The target is a CENP-V/GFA domain-containing protein from Gammaproteobacteria.

Target sequence: MISGQCHCGNVHIAIPKMTPTATSCNCSICYRLGAIWGHLTEQEVQITVGDAPLKSYSHGDNMIRFHHCSECGCQTHYSCVESGPDARLSVNYRMFDPTMLEQTQVRQLDGADTWQFIE

Starting nanobody binder, numbered sequentially along its chain: QVQLVESGGGLVQPGGSLRLSCVASGFSRSRIFIALMGWFRQAPGKEREGLSLINIFEGGRTSYSDSVKGRFTISRDNAKNTVYLQMNSLKPEDTAVYYCVAGALHPEDPYQYWGQGTQVTVSS

This is the structural model for those sequences.
Amino acid sequence: MISGQCHCGNVHIAIPKMTPTATSCNCSICYRLGAIWGHLTEQEVQITVGDAPLKSYSHGDNMIRFHHCSECGCQTHYSCVESGPDARLSVNYRMFDPTMLEQTQVRQLDGADTWQFIE
Amino acid sequence: QVQLVESGGGLVQPGGSLRLSCVASGFSRSRIFIALMGWFRQAPGKEREGLSLINIFEGGRTSYSDSVKGRFTISRDNAKNTVYLQMNSLKPEDTAVYYCVAGALHPEDPYQYWGQGTQVTVSS
């Protein structure tokens, strides 16, 4: 298991391994978050929350929740409103050691307009 | 099993209209969040051409290629994973197989799901 955490350590993320690719999307919310998404499922990801709760923001016609630590504000992951073991749970690789990004190919997605990768 | 099924194709005279429909099924059961749907076409001997997209994740924002702007309109049934392509002022050069496409949120392949296609023929 590979682990990351929000800045204050309240939210811990554990995943089996770094995904081969990661997504940097320029859609309205992703641009503001500055996140680098590793795409996994609920059954693959372990989220451990300490004393401060997660807060979430729903977007995309209330189909997606973006989660952040209520103590330090770090955007940790997003999940589907409809839960299940196969449901997408995407972790923000900015919660992991910066050198871990060298183990994944970050791809730029034009989610705001063309829905194509900018290679 | 996830599936996109087009309908509404056929033979039409120049200047005529057609309305295509595309129904997405099996996506909810597979827990795939469809973030985008749209239409491509392919005429014989030509490359696939993107026509119109509806970006569900960005509040239903639509976009159009220059070749169809002003003549074609994409729309979505808000309660269902169904999209439509209203095609007006059809020309012989619009003759092609029309494909419905869908993309999941943040995909490895932007247009991961394709329908079987429906034939549109514009001739006198």

Every structure and every effect on binding described here is computed, not measured.

Does L53D+A104T improve or worsen predicted binding? The binder's Leu53, in CDR2, only grazes target Thr114, and its Ala104, in CDR3, grazes target Trp115.

It worsens it greatly, so the start remains the working design. No reliable pose emerges. A new charge or a branched side chain may fit poorly beside this target loop, but the two effects cannot be separated.

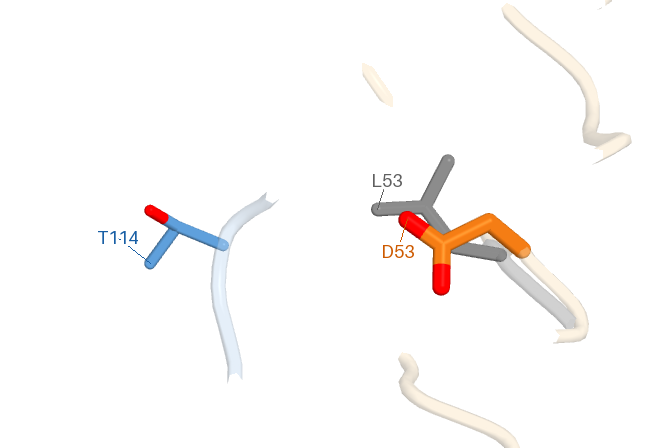
L53D is laid onto the earlier pose near target Thr114, with the old side chain gray, the new one orange and the target blue. Here and below, any dashes link polar atoms that lie close in one sampled model; the text goes by what most predictions agree on, which may be fewer bonds.

Would you expect E58Q+H106Y to destabilise the complex? Binder Glu58, in CDR2, lies against target Cys27 and hydrogen-bonds to Ser28. Binder His106, in CDR3, nestles among target Thr23, Cys25, Trp37, His39 and Tyr78, hydrogen-bonding to the last.

Yes, the complex is likely destabilised, and its geometry is uncertain. Glutamine removes a charge and tyrosine may crowd a pocket, so either could be responsible.

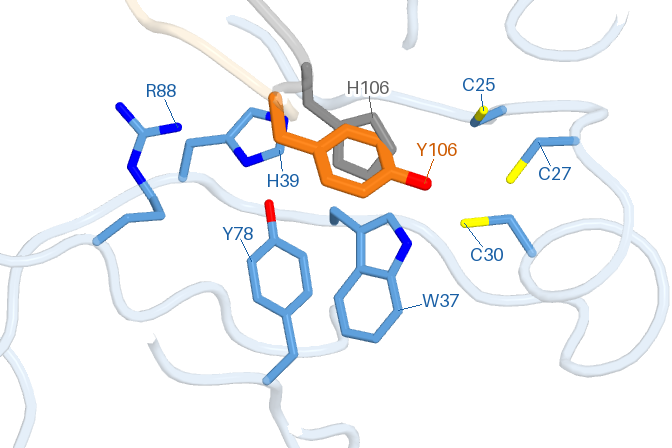
H106Y is shown with target Cys25, Trp37, His39 and Tyr78.

Does I34L+E58D+P110V improve binding? Binder Ile34, in CDR1, has no steady target contact, Glu58 bonds to target Ser28, and Pro110, in CDR3, rests on target Trp115 and Phe117.

No, predicted binding is worse. The mutant cannot be placed with confidence. Aspartate may be too short to reach target Ser28, though the other mutations could also contribute.

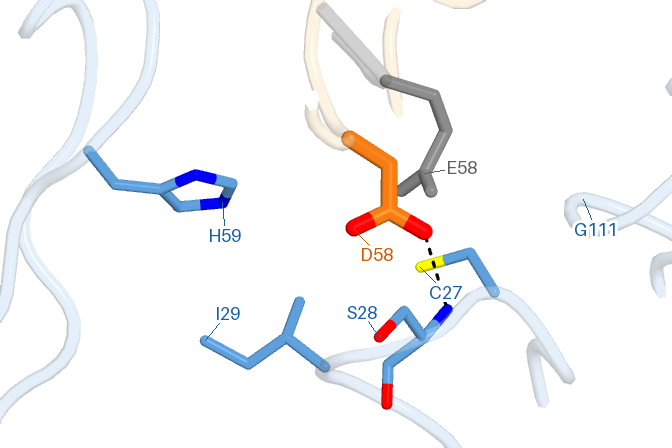
E58D is shown with target Cys27, Ser28 and Ile29.

How does S28R+E108Q+P110Y compare with the working design in affinity? Binder Ser28, in CDR1, brushes target Glu82. In CDR3, the Glu108 backbone hydrogen-bonds to target Arg107, and Pro110 meets target Trp115 and Phe117.

It is predicted to fall short. The mutations add bulk and make the binder more positive, but without a dependable pose the cause stays open.

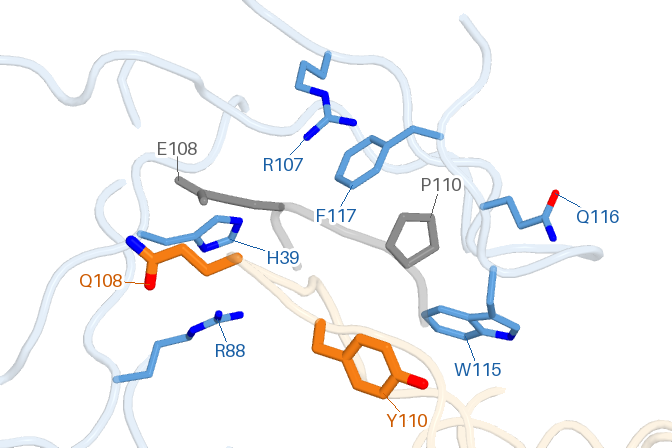
E108Q+P110Y is shown with target Arg107, Trp115 and Phe117.

Is F57T an upgrade? Binder Phe57, in CDR2, contacts target Cys27, Ile29, His59, Gly60, Ile64 and Phe66, and its backbone hydrogen-bonds to His59.

No, it is a predicted downgrade. The new contacts are uncertain, but a small, polar threonine probably cannot cover this broad, largely nonpolar patch as the ring does.

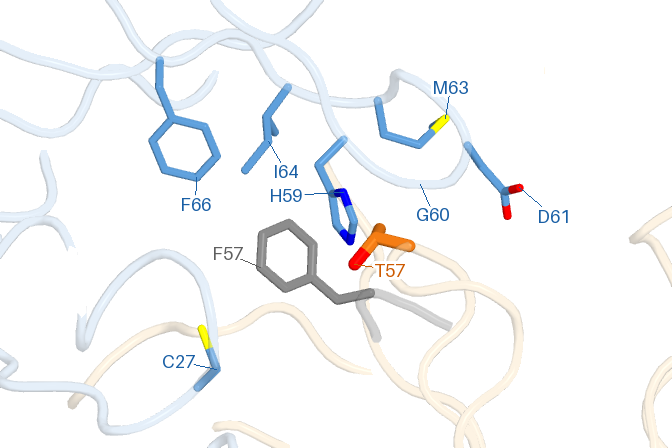
F57T is shown with target Cys27, His59, Ile64 and Phe66.

Can you tell whether F33M+N55L+P110D improves or worsens binding? Binder Phe33, in CDR1, leans on target Met63 and Ile64. Asn55, in CDR2, hydrogen-bonds to the backbone of target Gly111, and binder Pro110 touches target Trp115 and Phe117.

It improves predicted binding, and this mutant becomes the working design. Binder Met33 keeps both neighbours and adds target Cys80, Leu55 trades the hydrogen bond for contact with target Asp113, and Asp110 has no steady partner. Elsewhere, binder Phe57 and Leu105 gain target Trp115 and Pro107 gains target Phe117, while Leu105 loses target Tyr78. Flexible methionine may fit better, but no single mutation can take the credit.

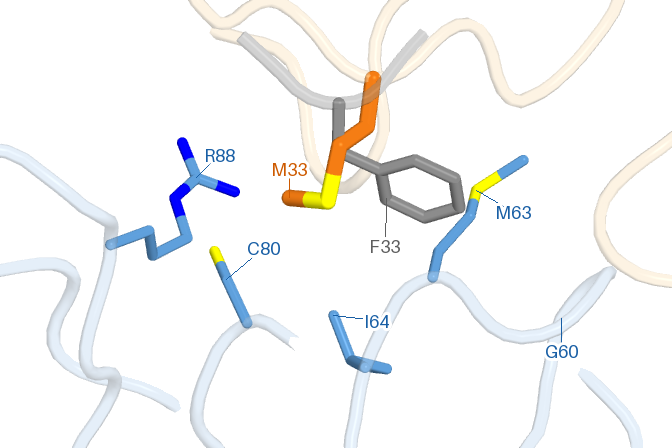
F33M is shown with target Met63, Ile64 and Cys80.

Would you expect G103W+D110Q to destabilise the complex? In CDR3, Gly103 just skims target Trp115, while Asp110 makes no lasting contact.

Yes, it is likely destabilised severely, and no convincing pose is found. Tryptophan may lack room where glycine sat, or distort the binder's loop, although the lost charge could matter too.

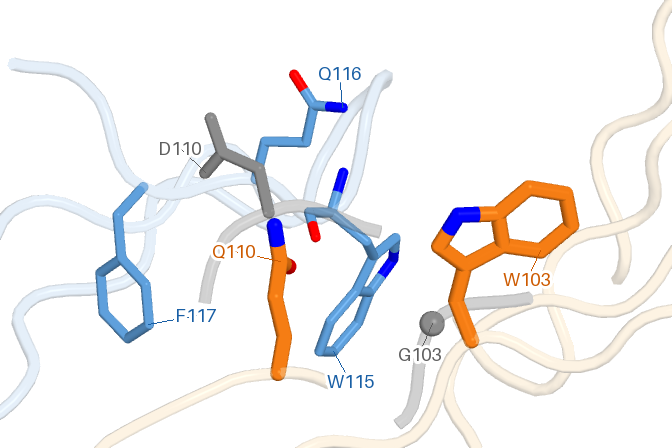
G103W+D110Q is shown with target Trp115, Gln116 and Phe117.

Does E58N improve binding? Binder Glu58 sits against target Cys27 and Ser28, hydrogen-bonding to both the backbone and the side chain of that serine.

No, predicted binding is far worse, with no trustworthy pose. Asparagine is shorter and uncharged, so it probably cannot reproduce glutamate's hold on the start of this target helix.

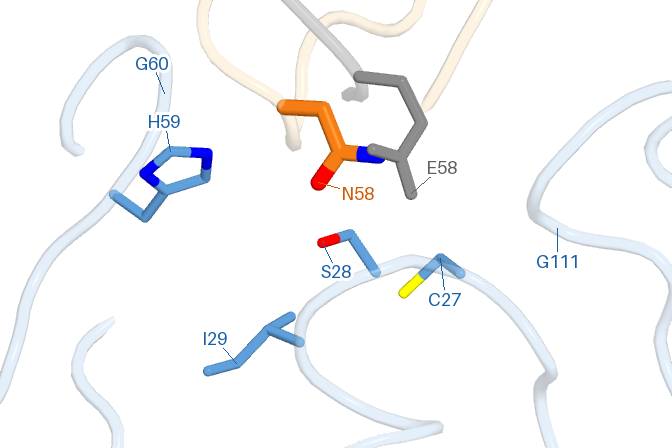
E58N is shown with target Cys27, Ser28 and Ile29.

How does the affinity of L105F+D109V compare with that of the working design? In CDR3, Leu105 touches target Ile64 and Trp115, and its backbone bonds to target Arg88. Binder Asp109 has no consistent partner.

It is predicted to outperform the working design and takes its place. Binder Phe105 keeps leucine's contacts and adds target Phe66 and Tyr78, while Val109 only brushes target Phe117. The larger ring plausibly fills an aromatic hollow, though neither mutation is tested alone. Binder Ile56 loses its packing against target Asp61.

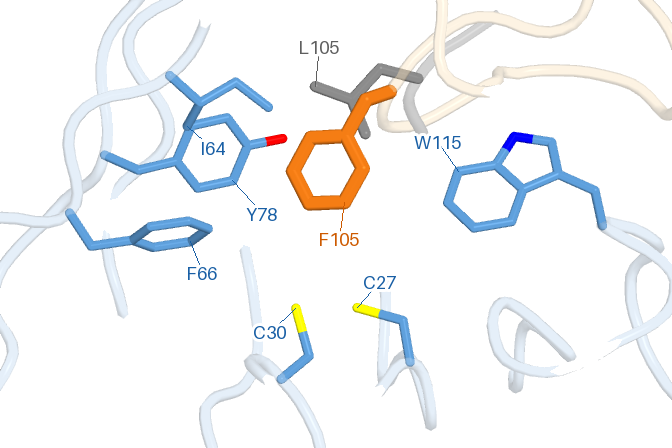
L105F is shown with target Ile64, Phe66, Tyr78 and Trp115.

Is R31S+F57V an upgrade? Binder Arg31, in CDR1, lies along target Glu82, Ser83 and Ala87 and bonds to the Ser83 backbone. Binder Phe57 covers the patch around target Ile29, His59 and Ile64.

No, it is a large predicted downgrade, and the pose is unresolved. Both side chains shrink, probably giving up contact at two separate sites.

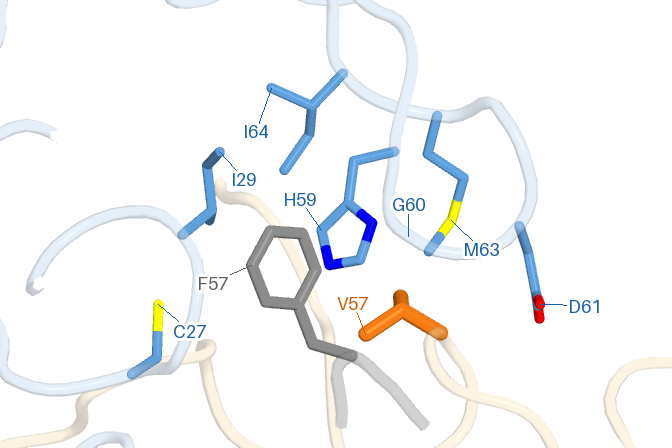
F57V is laid onto the earlier pose beside target Cys27, Ile29, His59 and Ile64.

Does E58D on its own improve or worsen binding? Binder Glu58 still contacts target Cys27 and hydrogen-bonds to Ser28.

It worsens predicted binding. Binder Asp58 hardly reaches target Ser28, and binder Arg61 loses a salt bridge to target Asp113. Since the charge is preserved, glutamate's extra length appears to matter.

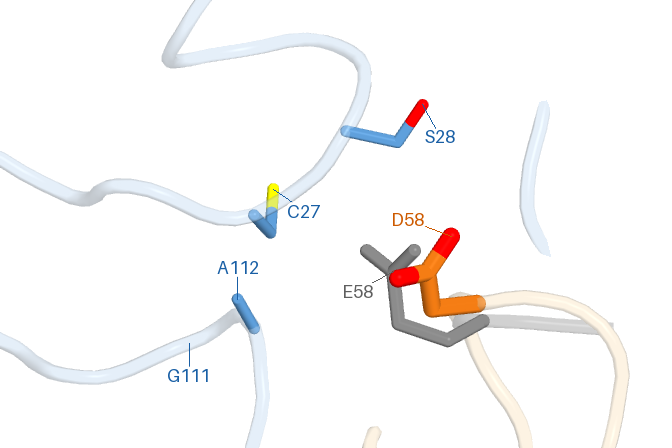
E58D is shown with target Cys27, Ser28, Gly111 and Ala112.

Would you expect A35M to destabilise the complex? Binder Ala35, in CDR1, rests against target Trp115.

Yes, the complex is likely much less stable. No clear pose results, but alanine's methyl group may already fill the space beside the target's indole ring, leaving none for methionine.

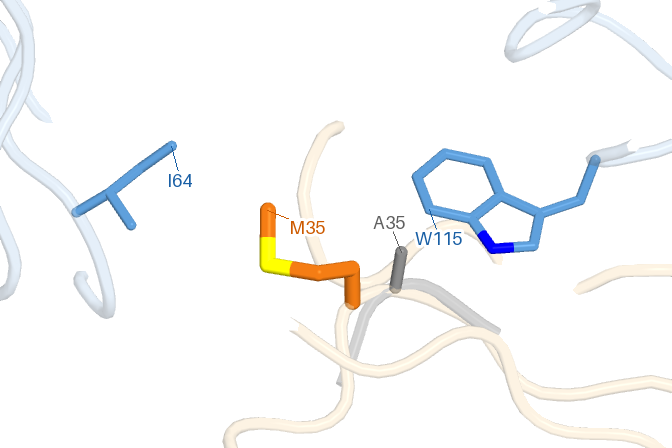
A35M is shown with target Ile64 and Trp115.

Does M33L+I56L improve binding? Binder Met33 contacts target Met63, Ile64 and Cys80, while Ile56, in CDR2, lightly touches target Asp61.

No, it makes predicted binding worse. Binder Leu33 keeps target Met63 and Ile64 but loses Cys80, and binder Leu56 stays peripheral. A new salt bridge from binder Lys80 to target Asp61 does not compensate. Leucine may lack methionine's reach, although that mutation is not isolated.

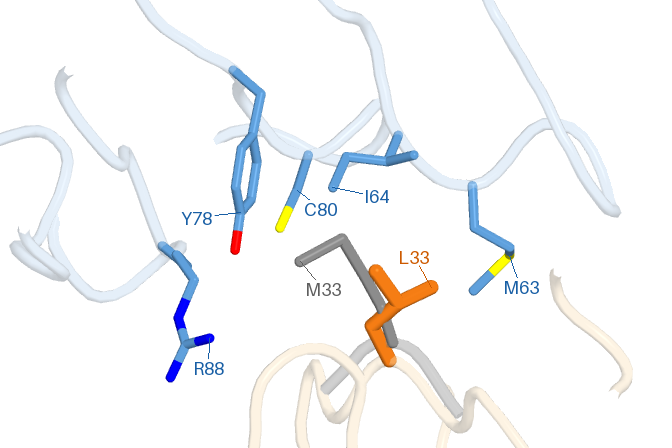
M33L is shown with target Met63, Ile64 and Cys80.

How does H106Y alone compare with the working design in affinity? Binder His106 is surrounded by target Thr23, Cys25, Trp37, His39, Tyr78 and Leu109. Its side chain bonds to target Tyr78 and its backbone to target Arg88.

It is predicted to fall far short, and its placement is unreliable. The pocket seems to suit histidine's compact ring and hydrogen-bonding geometry, which the longer tyrosine cannot copy.

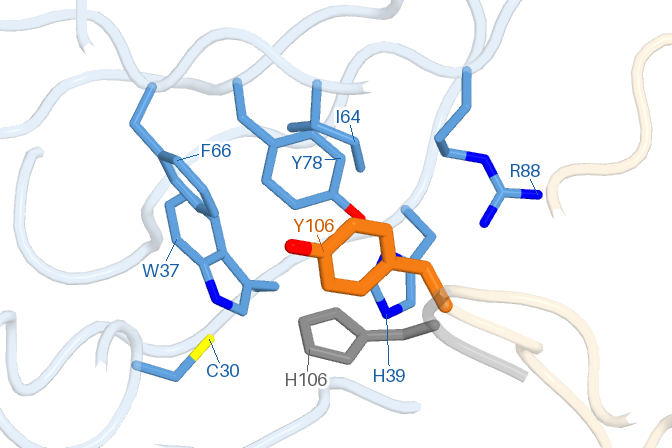
H106Y is shown with target Trp37, His39, Tyr78 and Arg88.

Is L36V+H106Y an upgrade? Binder Leu36, in CDR1, lies against target Trp115, and binder His106 occupies the pocket just described.

No, it is a steep predicted downgrade. Binder Val36 still meets target Trp115, but the pose shifts and Tyr106 packs only against target Arg88. Binder Phe57 loses target His59 and Gly60, and binder Glu58 loses a hydrogen bond to target Ser28. Tyrosine is the likelier cause, given its result alone.

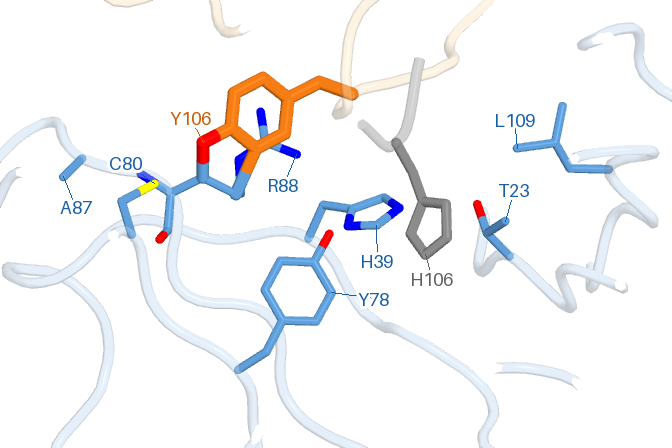
H106Y is shown with target Thr23, His39, Tyr78 and Arg88.

Can you tell whether L55N improves or worsens binding? Binder Leu55 rests on target Asp113, and the mutation returns it to the starting residue.

It improves predicted binding and is kept. Binder Asn55 hydrogen-bonds to target Trp115 and to the backbones of Gly111, Ala112 and Asp113, so an amide probably suits this loop better than a hydrocarbon. Binder Leu36 gains contact with target Thr114, and Tyr111 a hydrogen bond to target Gln116. Binder Phe57 loses target Phe66 and its bond to His59, while binder Pro107 leaves target Trp115. The earlier gain from F33M+N55L+P110D may therefore have come despite N55L.

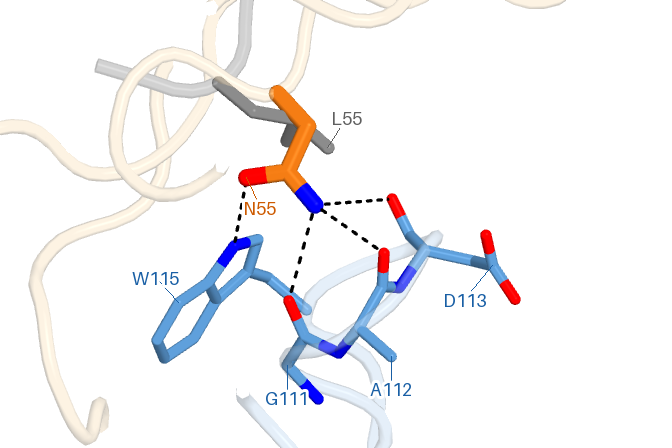
L55N is shown with target Gly111, Ala112, Asp113 and Trp115.

This mutant is the best design overall. It differs from the start by F33M+L105F+D109V+P110D and is predicted to bind far better, with a confidently modelled interface.

Final sequence: QVQLVESGGGLVQPGGSLRLSCVASGFSRSRIMIALMGWFRQAPGKEREGLSLINIFEGGRTSYSDSVKGRFTISRDNAKNTVYLQMNSLKPEDTAVYYCVAGAFHPEVDYQYWGQGTQVTVSS

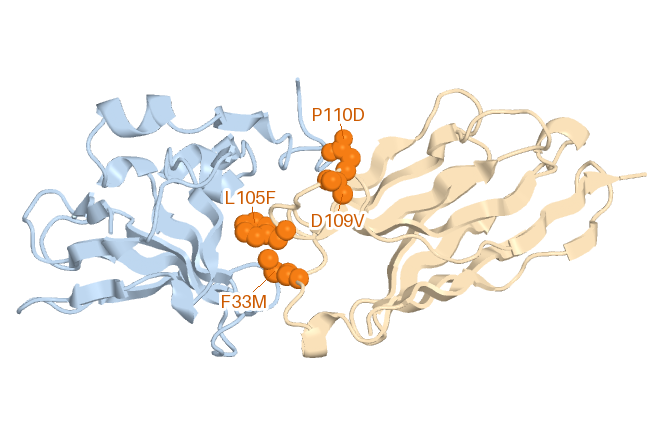
The whole final complex is shown with the target pale blue, the binder pale orange and the side chains that differ from the start as orange spheres.

Against this target, the predictions favor a binder with histidine at 106 for the pocket around target Trp37 and Tyr78, phenylalanine at 57 for the patch around target Ile29, glutamate at 58 to reach target Ser28, and asparagine at 55 to bond with the loop around target Gly111. Single mutations support each choice. Methionine at 33 and phenylalanine at 105, both against target Ile64, also look favorable, though they are tested only alongside other mutations, as are Val109 and Asp110 in CDR3. Binder Arg31, Arg61 and Tyr111 add polar contacts, while Ala35 and Leu36 sit against target Trp115.

The predictions argue against shrinking binder residue 57, shortening 58, putting tyrosine at 106 or leucine at 55, and adding bulk beside target Trp115 at binder position 35 and possibly 103.